Q: The target is the hydrogenase assembly protein HypC: MCLAIPGRVLSINGEAGIVEFRGVKRKVVLTFVPEVKMGDYVLVHAGFAIQILDEEDAQETLRLLEELTSV

The starting nanobody, numbered sequentially along its chain, is: QVQLQESGGGLVQAGGSLRLSCTTSGRTEGLFVMSWFRQAPGEEREFVGAINWSGDSTYYADSVKGRFTISRDNAKNTFYLQMNSLKTEDTAVYYCAAMAVVRRLVYVVIEYWGQGTQVTVSS

In silico complex, binder last:
Amino acid sequence: MCLAIPGRVLSINGEAGIVEFRGVKRKVVLTFVPEVKMGDYVLVHAGFAIQILDEEDAQETLRLLEELTSV
Amino acid sequence: QVQLQESGGGLVQAGGSLRLSCTTSGRTEGLFVMSWFRQAPGEEREFVGAINWSGDSTYYADSVKGRFTISRDNAKNTFYLQMNSLKTEDTAVYYCAAMAVVRRLVYVVIEYWGQGTQVTVSS
């Protein structure tokens, strides 16, 4: 069981893209979310984007994650 | 809960073909991807490929592109790994894994793993 962390898509190149998590950039496979656009938030697990979140859901999720990990 | 069972492993000569099956049972709600992994003795587990649950998008590791194909049976809870042009370096225990996303307070990924099936490619 692992947490899925939202990240913001900064760029898209073919089936991959650069996603930012709290200022850290990672290469992420986007094959399973082909409708994704730059600026979207995606949930990422094991290097794969698994779903697109709307911005409100992403921001709430990030806020909650910050609370769970701030101790 | 989801249960996975691999089958179809065995001994095959280099250049040959083999088809593995992964049968799923139990509650499949929230599952979004099924993946194949392999592990040779003394090595770390290696990603082979993945297919989304609807069966219309696939992704493969570079080492198997063009030789391996992942598919889903439209009528059954079974996924396949078709392995062609097998090489001795493909020898490994092959695992299927399925992943579900659930929303509790935050998003959580749950991974379900099969027990593995041995594939041995002889020269």

A: The structures and binding effects that follow, however plausible, are computed rather than measured.

Q: Consider Y59Q/Y107V/V109L. Binder Tyr59 rests on target Val29, Thr31 and Phe48. In CDR3, Tyr107 meets target Leu43 and Leu53 and hydrogen-bonds to Asp57, while Tyr107 and Val109 pair backbones with target Ala4 and Cys2. Does this mutant raise, lower or preserve binding?

A: It sharply lowers predicted binding. No reliable pose emerges, so contacts cannot explain the loss.

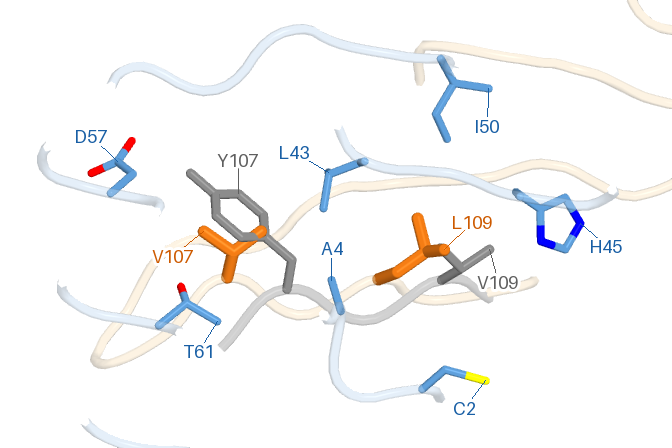
Y107V/V109L near target Cys2, Ala4 and Asp57, with old side chains gray, new ones orange and target residues blue. These views use one predicted model apiece and draw its polar contacts as dashes; the text follows the consensus of the predictions, so the two can differ.

Q: What is the net effect of M99L/V101H/Y107R/E111H? Besides Tyr107, it replaces Met99 and Glu111, which contact target His45, and Val101, which touches target Ile50.

A: A large predicted loss, again without a dependable pose. Both mutants remove Tyr107, making that a suspect.

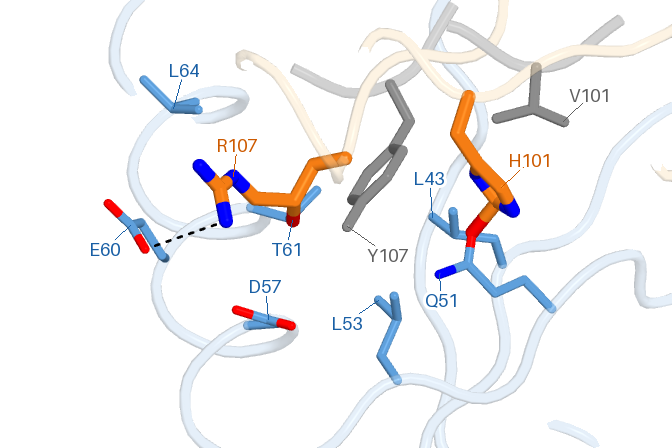
Y107R/V101H near target Leu43, Leu53 and Asp57.

Q: V101K/V109E/E111D changes the valines lying against target Ile50 and His45, and the glutamate hydrogen-bonded to that histidine. Will it bind worse?

A: Yes, far worse in the prediction. The pose is uncertain, but placing charges where valines pack may be costly.

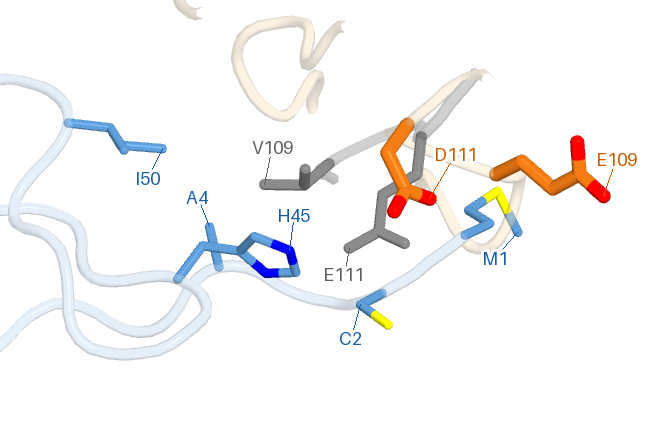
V109E/E111D laid onto the parent's pose, near target Cys2 and His45.

Q: Does Y59D/L105R/V109I lose affinity? Binder Tyr59 covers the target's Phe48 patch, Leu105 touches target Leu64 and Leu68, and Val109 meets target His45.

A: Yes, predicted affinity falls. Asp59 sits near target Glu15, suggesting repulsion, and Arg105 only grazes the target helix. Ile109 keeps its backbone bond and adds target Ala4, but binder Glu111 loses its hydrogen bond.

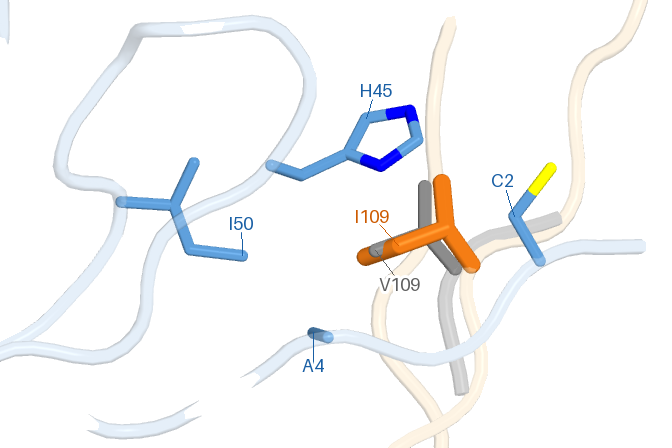
V109I near target Cys2, Ala4 and His45.

Q: Is R103K/L105R/V106L stronger or weaker than the parent? Binder Arg103 forms a salt bridge with target Asp57, while Leu105 and Val106 lie along the target helix carrying Leu64 and Leu68.

A: Stronger, as modelled, and it becomes the parent. Lys103 keeps the bridge, Arg105 skims the helix, and Leu106 reaches target Leu3 as well as Leu64, Leu65 and Leu68. Leucine may fill this hydrophobic site better, though no swap is tested alone.

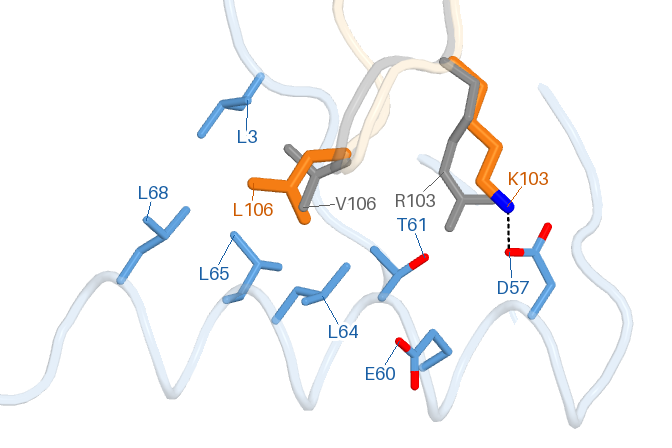
V106L/R103K near target Leu3, Asp57, Leu64 and Leu65.

Q: Rank F32K/V33I/N52S/I110T against the parent. Binder Phe32 touches target Ile50, Val33 and Asn52 touch the target's own Phe32, and Ile110 meets target Met1.

A: The mutant is predicted stronger and is carried forward. Lys32 hydrogen-bonds to target Gln51, Ile33 adds target Ile50, Ser52 stays on target Phe32, and Thr110 largely releases target Met1. Binder Ser57, Tyr59 and Met99 also gain packing, so the benefit may be distributed.

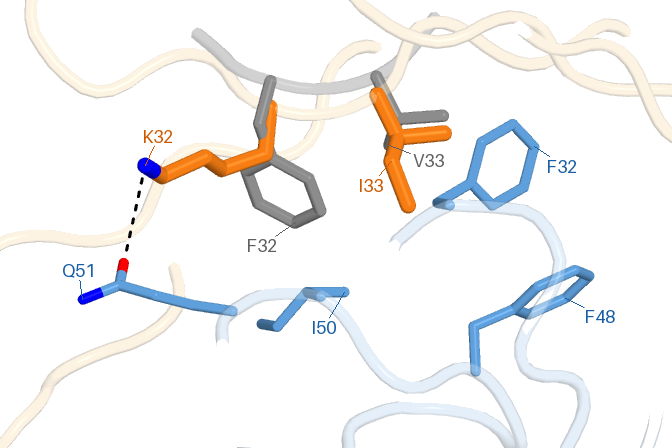
V33I/F32K near target Phe32, Ile50 and Gln51.

Q: Consider S52I/S57D/Y59K. All three old residues touch target Phe32, and Ser57 hydrogen-bonds to the backbone of target Thr31. What happens to binding?

A: It is predicted to drop. Lys59 gains a salt bridge to target Glu15 but leaves target Phe32, and Asp57 lacks the serine's hydrogen bond. The charge pair apparently cannot repay those losses.

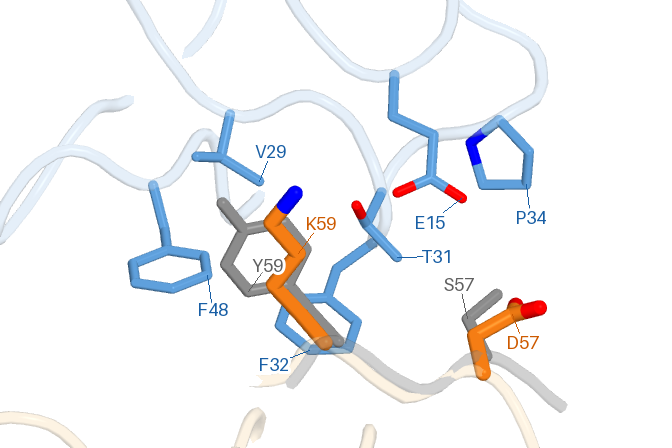
Y59K/S57D near target Glu15, Thr31 and Phe32.

Q: What is the net effect of S52I/Y59L/Y107W/V108S? Binder Ser52 and Tyr59 share target Phe32, Tyr107 bonds to target Asp57, and Val108 touches target Met1.

A: A large computed loss. Trp107 packs widely but lacks the bond to target Asp57. Leu59 retains only target Phe48, which binder Phe47 no longer touches. Losing either tyrosine could be responsible.

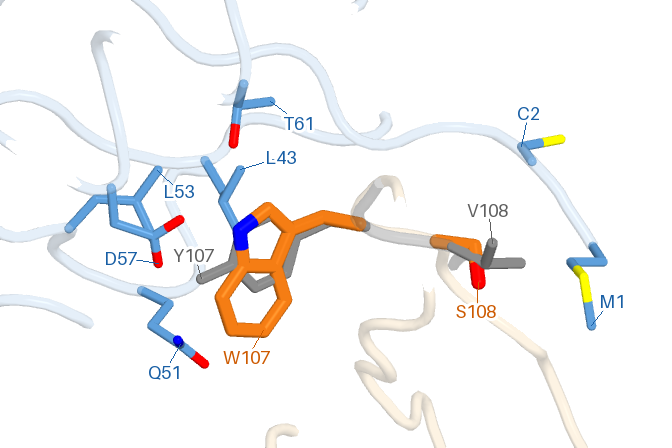
Y107W/V108S near target Met1, Leu43 and Asp57.

Q: Will K32D/T58Y/L106D bind worse? Binder Lys32 bonds to target Gln51, Thr58 is peripheral, and Leu106 nestles among target Leu3, Leu64 and Leu65.

A: Yes, it is expected to bind far worse. Asp32 loses the hydrogen bond, and Asp106 keeps only target Leu3. A carboxylate among leucines probably sheds water without gaining a polar partner.

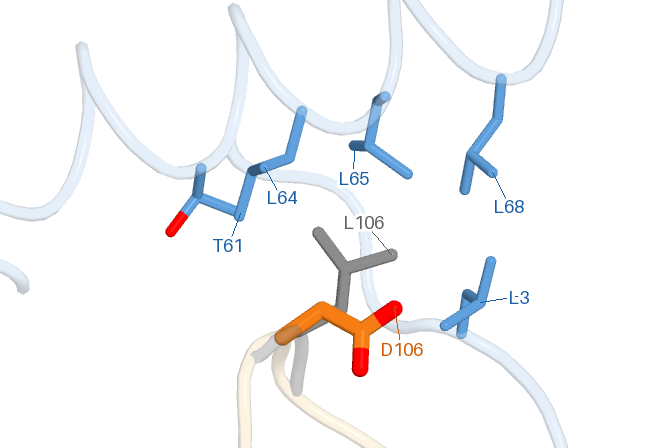
L106D near target Leu3, Leu64 and Leu65.

Q: Does S52R/L106F/Y107G lose affinity? It replaces the serine on target Phe32, the leucine on the target helix and the tyrosine on target Leu43 and Leu53.

A: Yes, much predicted affinity is lost, although Arg52 forms a salt bridge with target Glu35. Phe106 touches only target Leu64, and Gly107 keeps just its backbone bond. Backbone pairing seems insufficient without the surrounding packing.

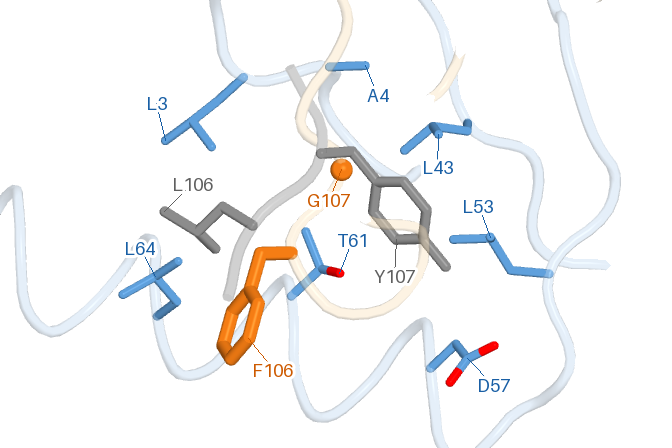
Y107G/L106F near target Ala4, Leu43, Leu53 and Leu64.

Q: Is S52V/V109T/T110I/E111D stronger or weaker? Binder Ser52 contacts target Phe32, Thr110 brushes target Met1, and Val109 and Glu111 engage target His45.

A: Weaker, by prediction. Thr109 adds hydrogen bonds to target Cys2 and His45, and Ile110 settles on target Met1, but the shorter Asp111 loses its bond. The new bonds may merely replace ones to water.

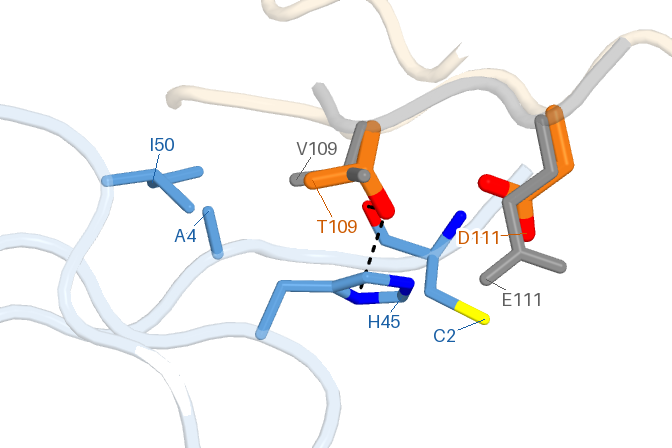
V109T/E111D near target Cys2 and His45.

Q: How does A50L/Y107M/E111H rank against the parent? Binder Ala50 sits against target Phe32, while Tyr107 and Glu111 bond to target Asp57 and His45.

A: The parent is predicted to bind far more strongly. The mutant cannot be placed reliably, leaving the cause open, though Tyr107 is again missing.

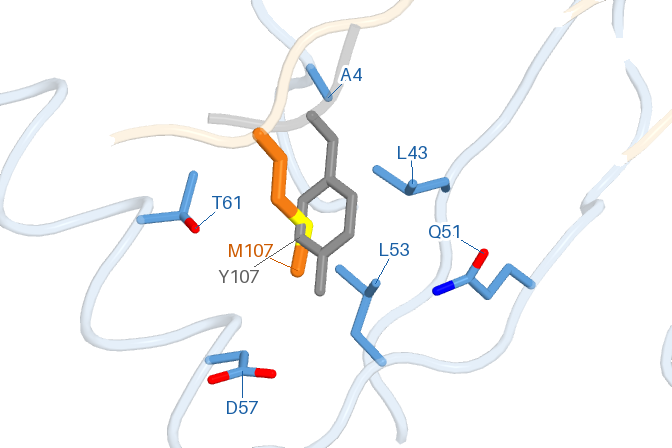
Y107M near target Leu43, Leu53 and Asp57.

Q: Consider M99L/V102T/V108T/E111M. Binder Met99 touches target His45 and Ile50, Val102 has no lasting contact, Val108 meets target Met1, and Glu111 bonds to target His45. Does binding change?

A: Predicted binding is about preserved, and the parent stays. Leu99 keeps target Ile50 and Thr108 keeps target Met1, while Met111 finds no steady partner. The glutamate's hydrogen bond looks dispensable.

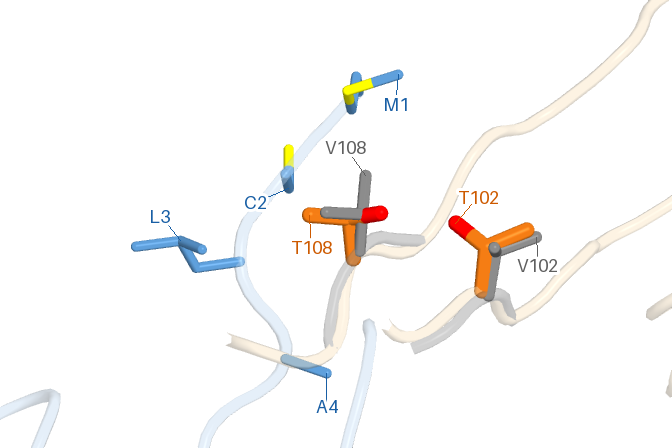
V108T/V102T near target Met1, Cys2 and Leu3.

Q: What is the net effect of S52E/R105Y/L106I/E111L? Binder Ser52 meets target Phe32, Arg105 and Leu106 share target Leu64, and Glu111 bonds to target His45.

A: A large modelled loss. Ile106 trades target Leu64 for Leu68, Tyr105 makes little contact, and Leu111 disengages. A looser hold on target Leu64, or the charge of Glu52 against target Phe32, might contribute, but the contacts don't clearly explain so large a drop.

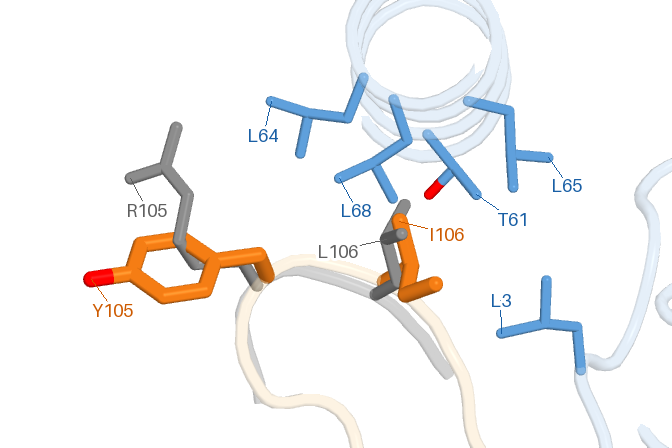
L106I/R105Y near target Leu3, Leu64 and Leu68.

Q: Is A50M/I51W/Y107W going to bind worse? Binder Ala50 touches target Phe32, Ile51 hardly reaches it, and Tyr107 bonds to target Asp57.

A: Yes, far worse, as computed. Trp107 bonds to target Thr61 instead. Met50 adds target Phe48, but binder Ser57 and Tyr59 lose packing against target Thr31. The added bulk may disturb both patches.

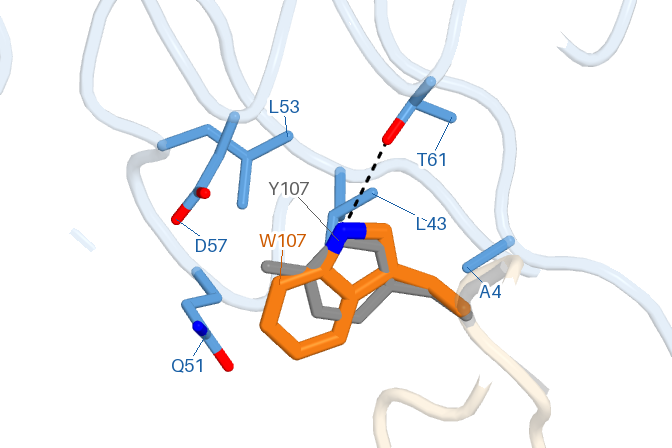
Y107W near target Leu43, Asp57 and Thr61.

Q: Does M99L/L106T/E111Q lose affinity? Binder Met99 and Glu111 contact target His45, and Leu106 contacts target Leu3, Leu64 and Leu65.

A: No, predicted affinity roughly holds, and the parent is retained. Leu99 keeps the methionine's contacts, Gln111 only brushes target His45, and Thr106 still meets target Leu64 and Leu65. Reaching target Leu3 therefore seems optional.

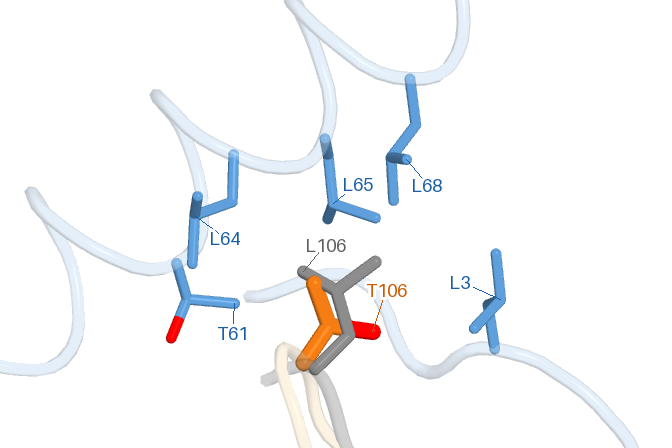
L106T near target Leu3, Leu64 and Leu65.

Q: Is I33F/I51V/Y59T/Y107T stronger or weaker? Binder Ile33, Tyr59 and, marginally, Ile51 touch target Phe32, while Tyr107 spans target Leu43, Leu53 and Asp57.

A: Much weaker in the prediction. Phe33 adds target Phe48, but Thr59 keeps only target Phe32 and Thr107 only target Ala4. Threonine is probably too short to stand in for these tyrosines.

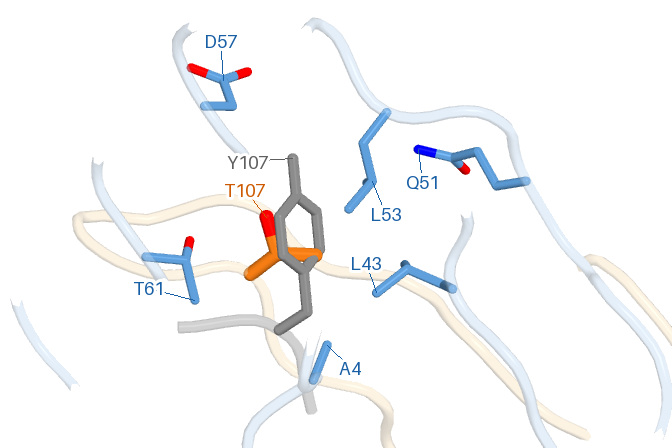
Y107T near target Ala4, Leu43 and Asp57.

Q: Rank L31V/I33V/M99L against the parent. Binder Leu31 has no stable contact, Ile33 touches target Phe32 and Ile50, and Met99 touches target His45 and Ile50.

A: The mutant is computed to be stronger and becomes the parent. Val31 stays unengaged, the restored Val33 gives up target Ile50, and Leu99 keeps both partners. These contacts don't explain the gain.

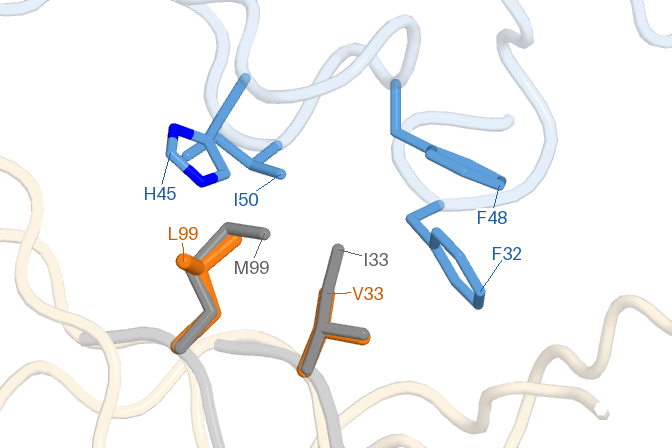
M99L/I33V near target Phe32, His45 and Ile50.

Q: Consider Y59I/L99V/V101L/Y107K. Binder Tyr59 covers the patch including target Val29, Leu99 and Val101 share target Ile50, and Tyr107 bonds to target Asp57. Does binding rise, fall or hold?

A: Predicted binding falls steeply, even though Lys107 forms a salt bridge with target Asp57. Ile59 loses target Val29, and Val99 and Leu101 both leave target Ile50. Matching charge seems a poor exchange for aromatic rings and hydrophobic packing.

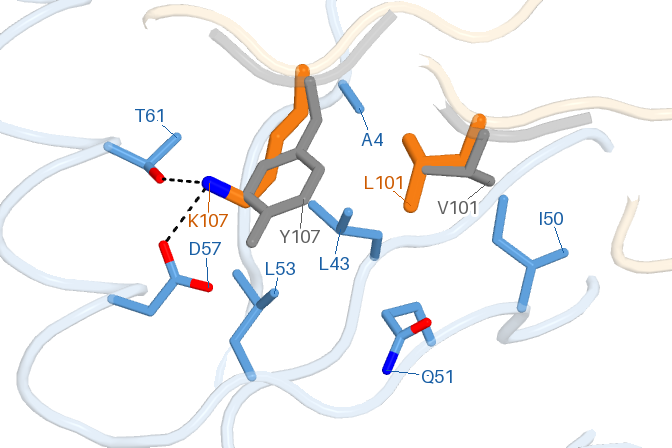
Y107K/V101L near target Leu43, Ile50 and Asp57.

Q: Which design is best overall?

A: The one combining R103K/L105R/V106L, F32K/N52S/I110T and L31V/M99L, with position 33 back at valine. It is predicted to bind far better than the start, with a confidently modelled interface: QVQLQESGGGLVQAGGSLRLSCTTSGRTEGVKVMSWFRQAPGEEREFVGAISWSGDSTYYADSVKGRFTISRDNAKNTFYLQMNSLKTEDTAVYYCAALAVVKRRLYVVTEYWGQGTQVTVSS

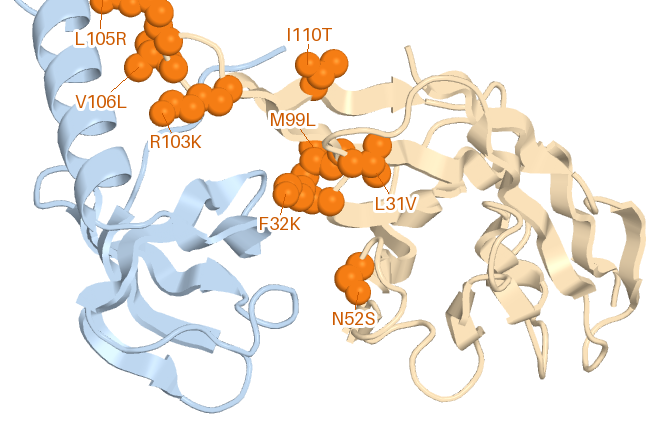
The final complex, with the target pale blue, the binder pale orange and side chains that differ from the start as orange spheres.

Q: What does this target want from a binder?

A: The predictions favor a CDR3 whose backbone pairs with target Cys2 and Ala4, with Tyr107 supplying a ring for target Leu43 and Leu53 and a hydroxyl for target Asp57. They also favor Tyr59 across target Val29, Thr31, Phe32 and Phe48, and a compact Val109 beside target His45. Every mutant replacing one of these three fares worse, although always alongside other swaps.

At binder position 106, they favor an uncharged side chain touching both target Leu64 and Leu65, such as leucine, with threonine tolerated. Nonpolar residues at 99 and 101 suit target Ile50, and small ones at 50 and 52 suit target Phe32. The best design also pairs Lys32 with target Gln51 and Lys103 with target Asp57, whereas binder Glu111 appears replaceable.

The predictions argue against charges in the hydrophobic patches, extra bulk around target Phe32, and giving up packing to gain a salt bridge or hydrogen bond.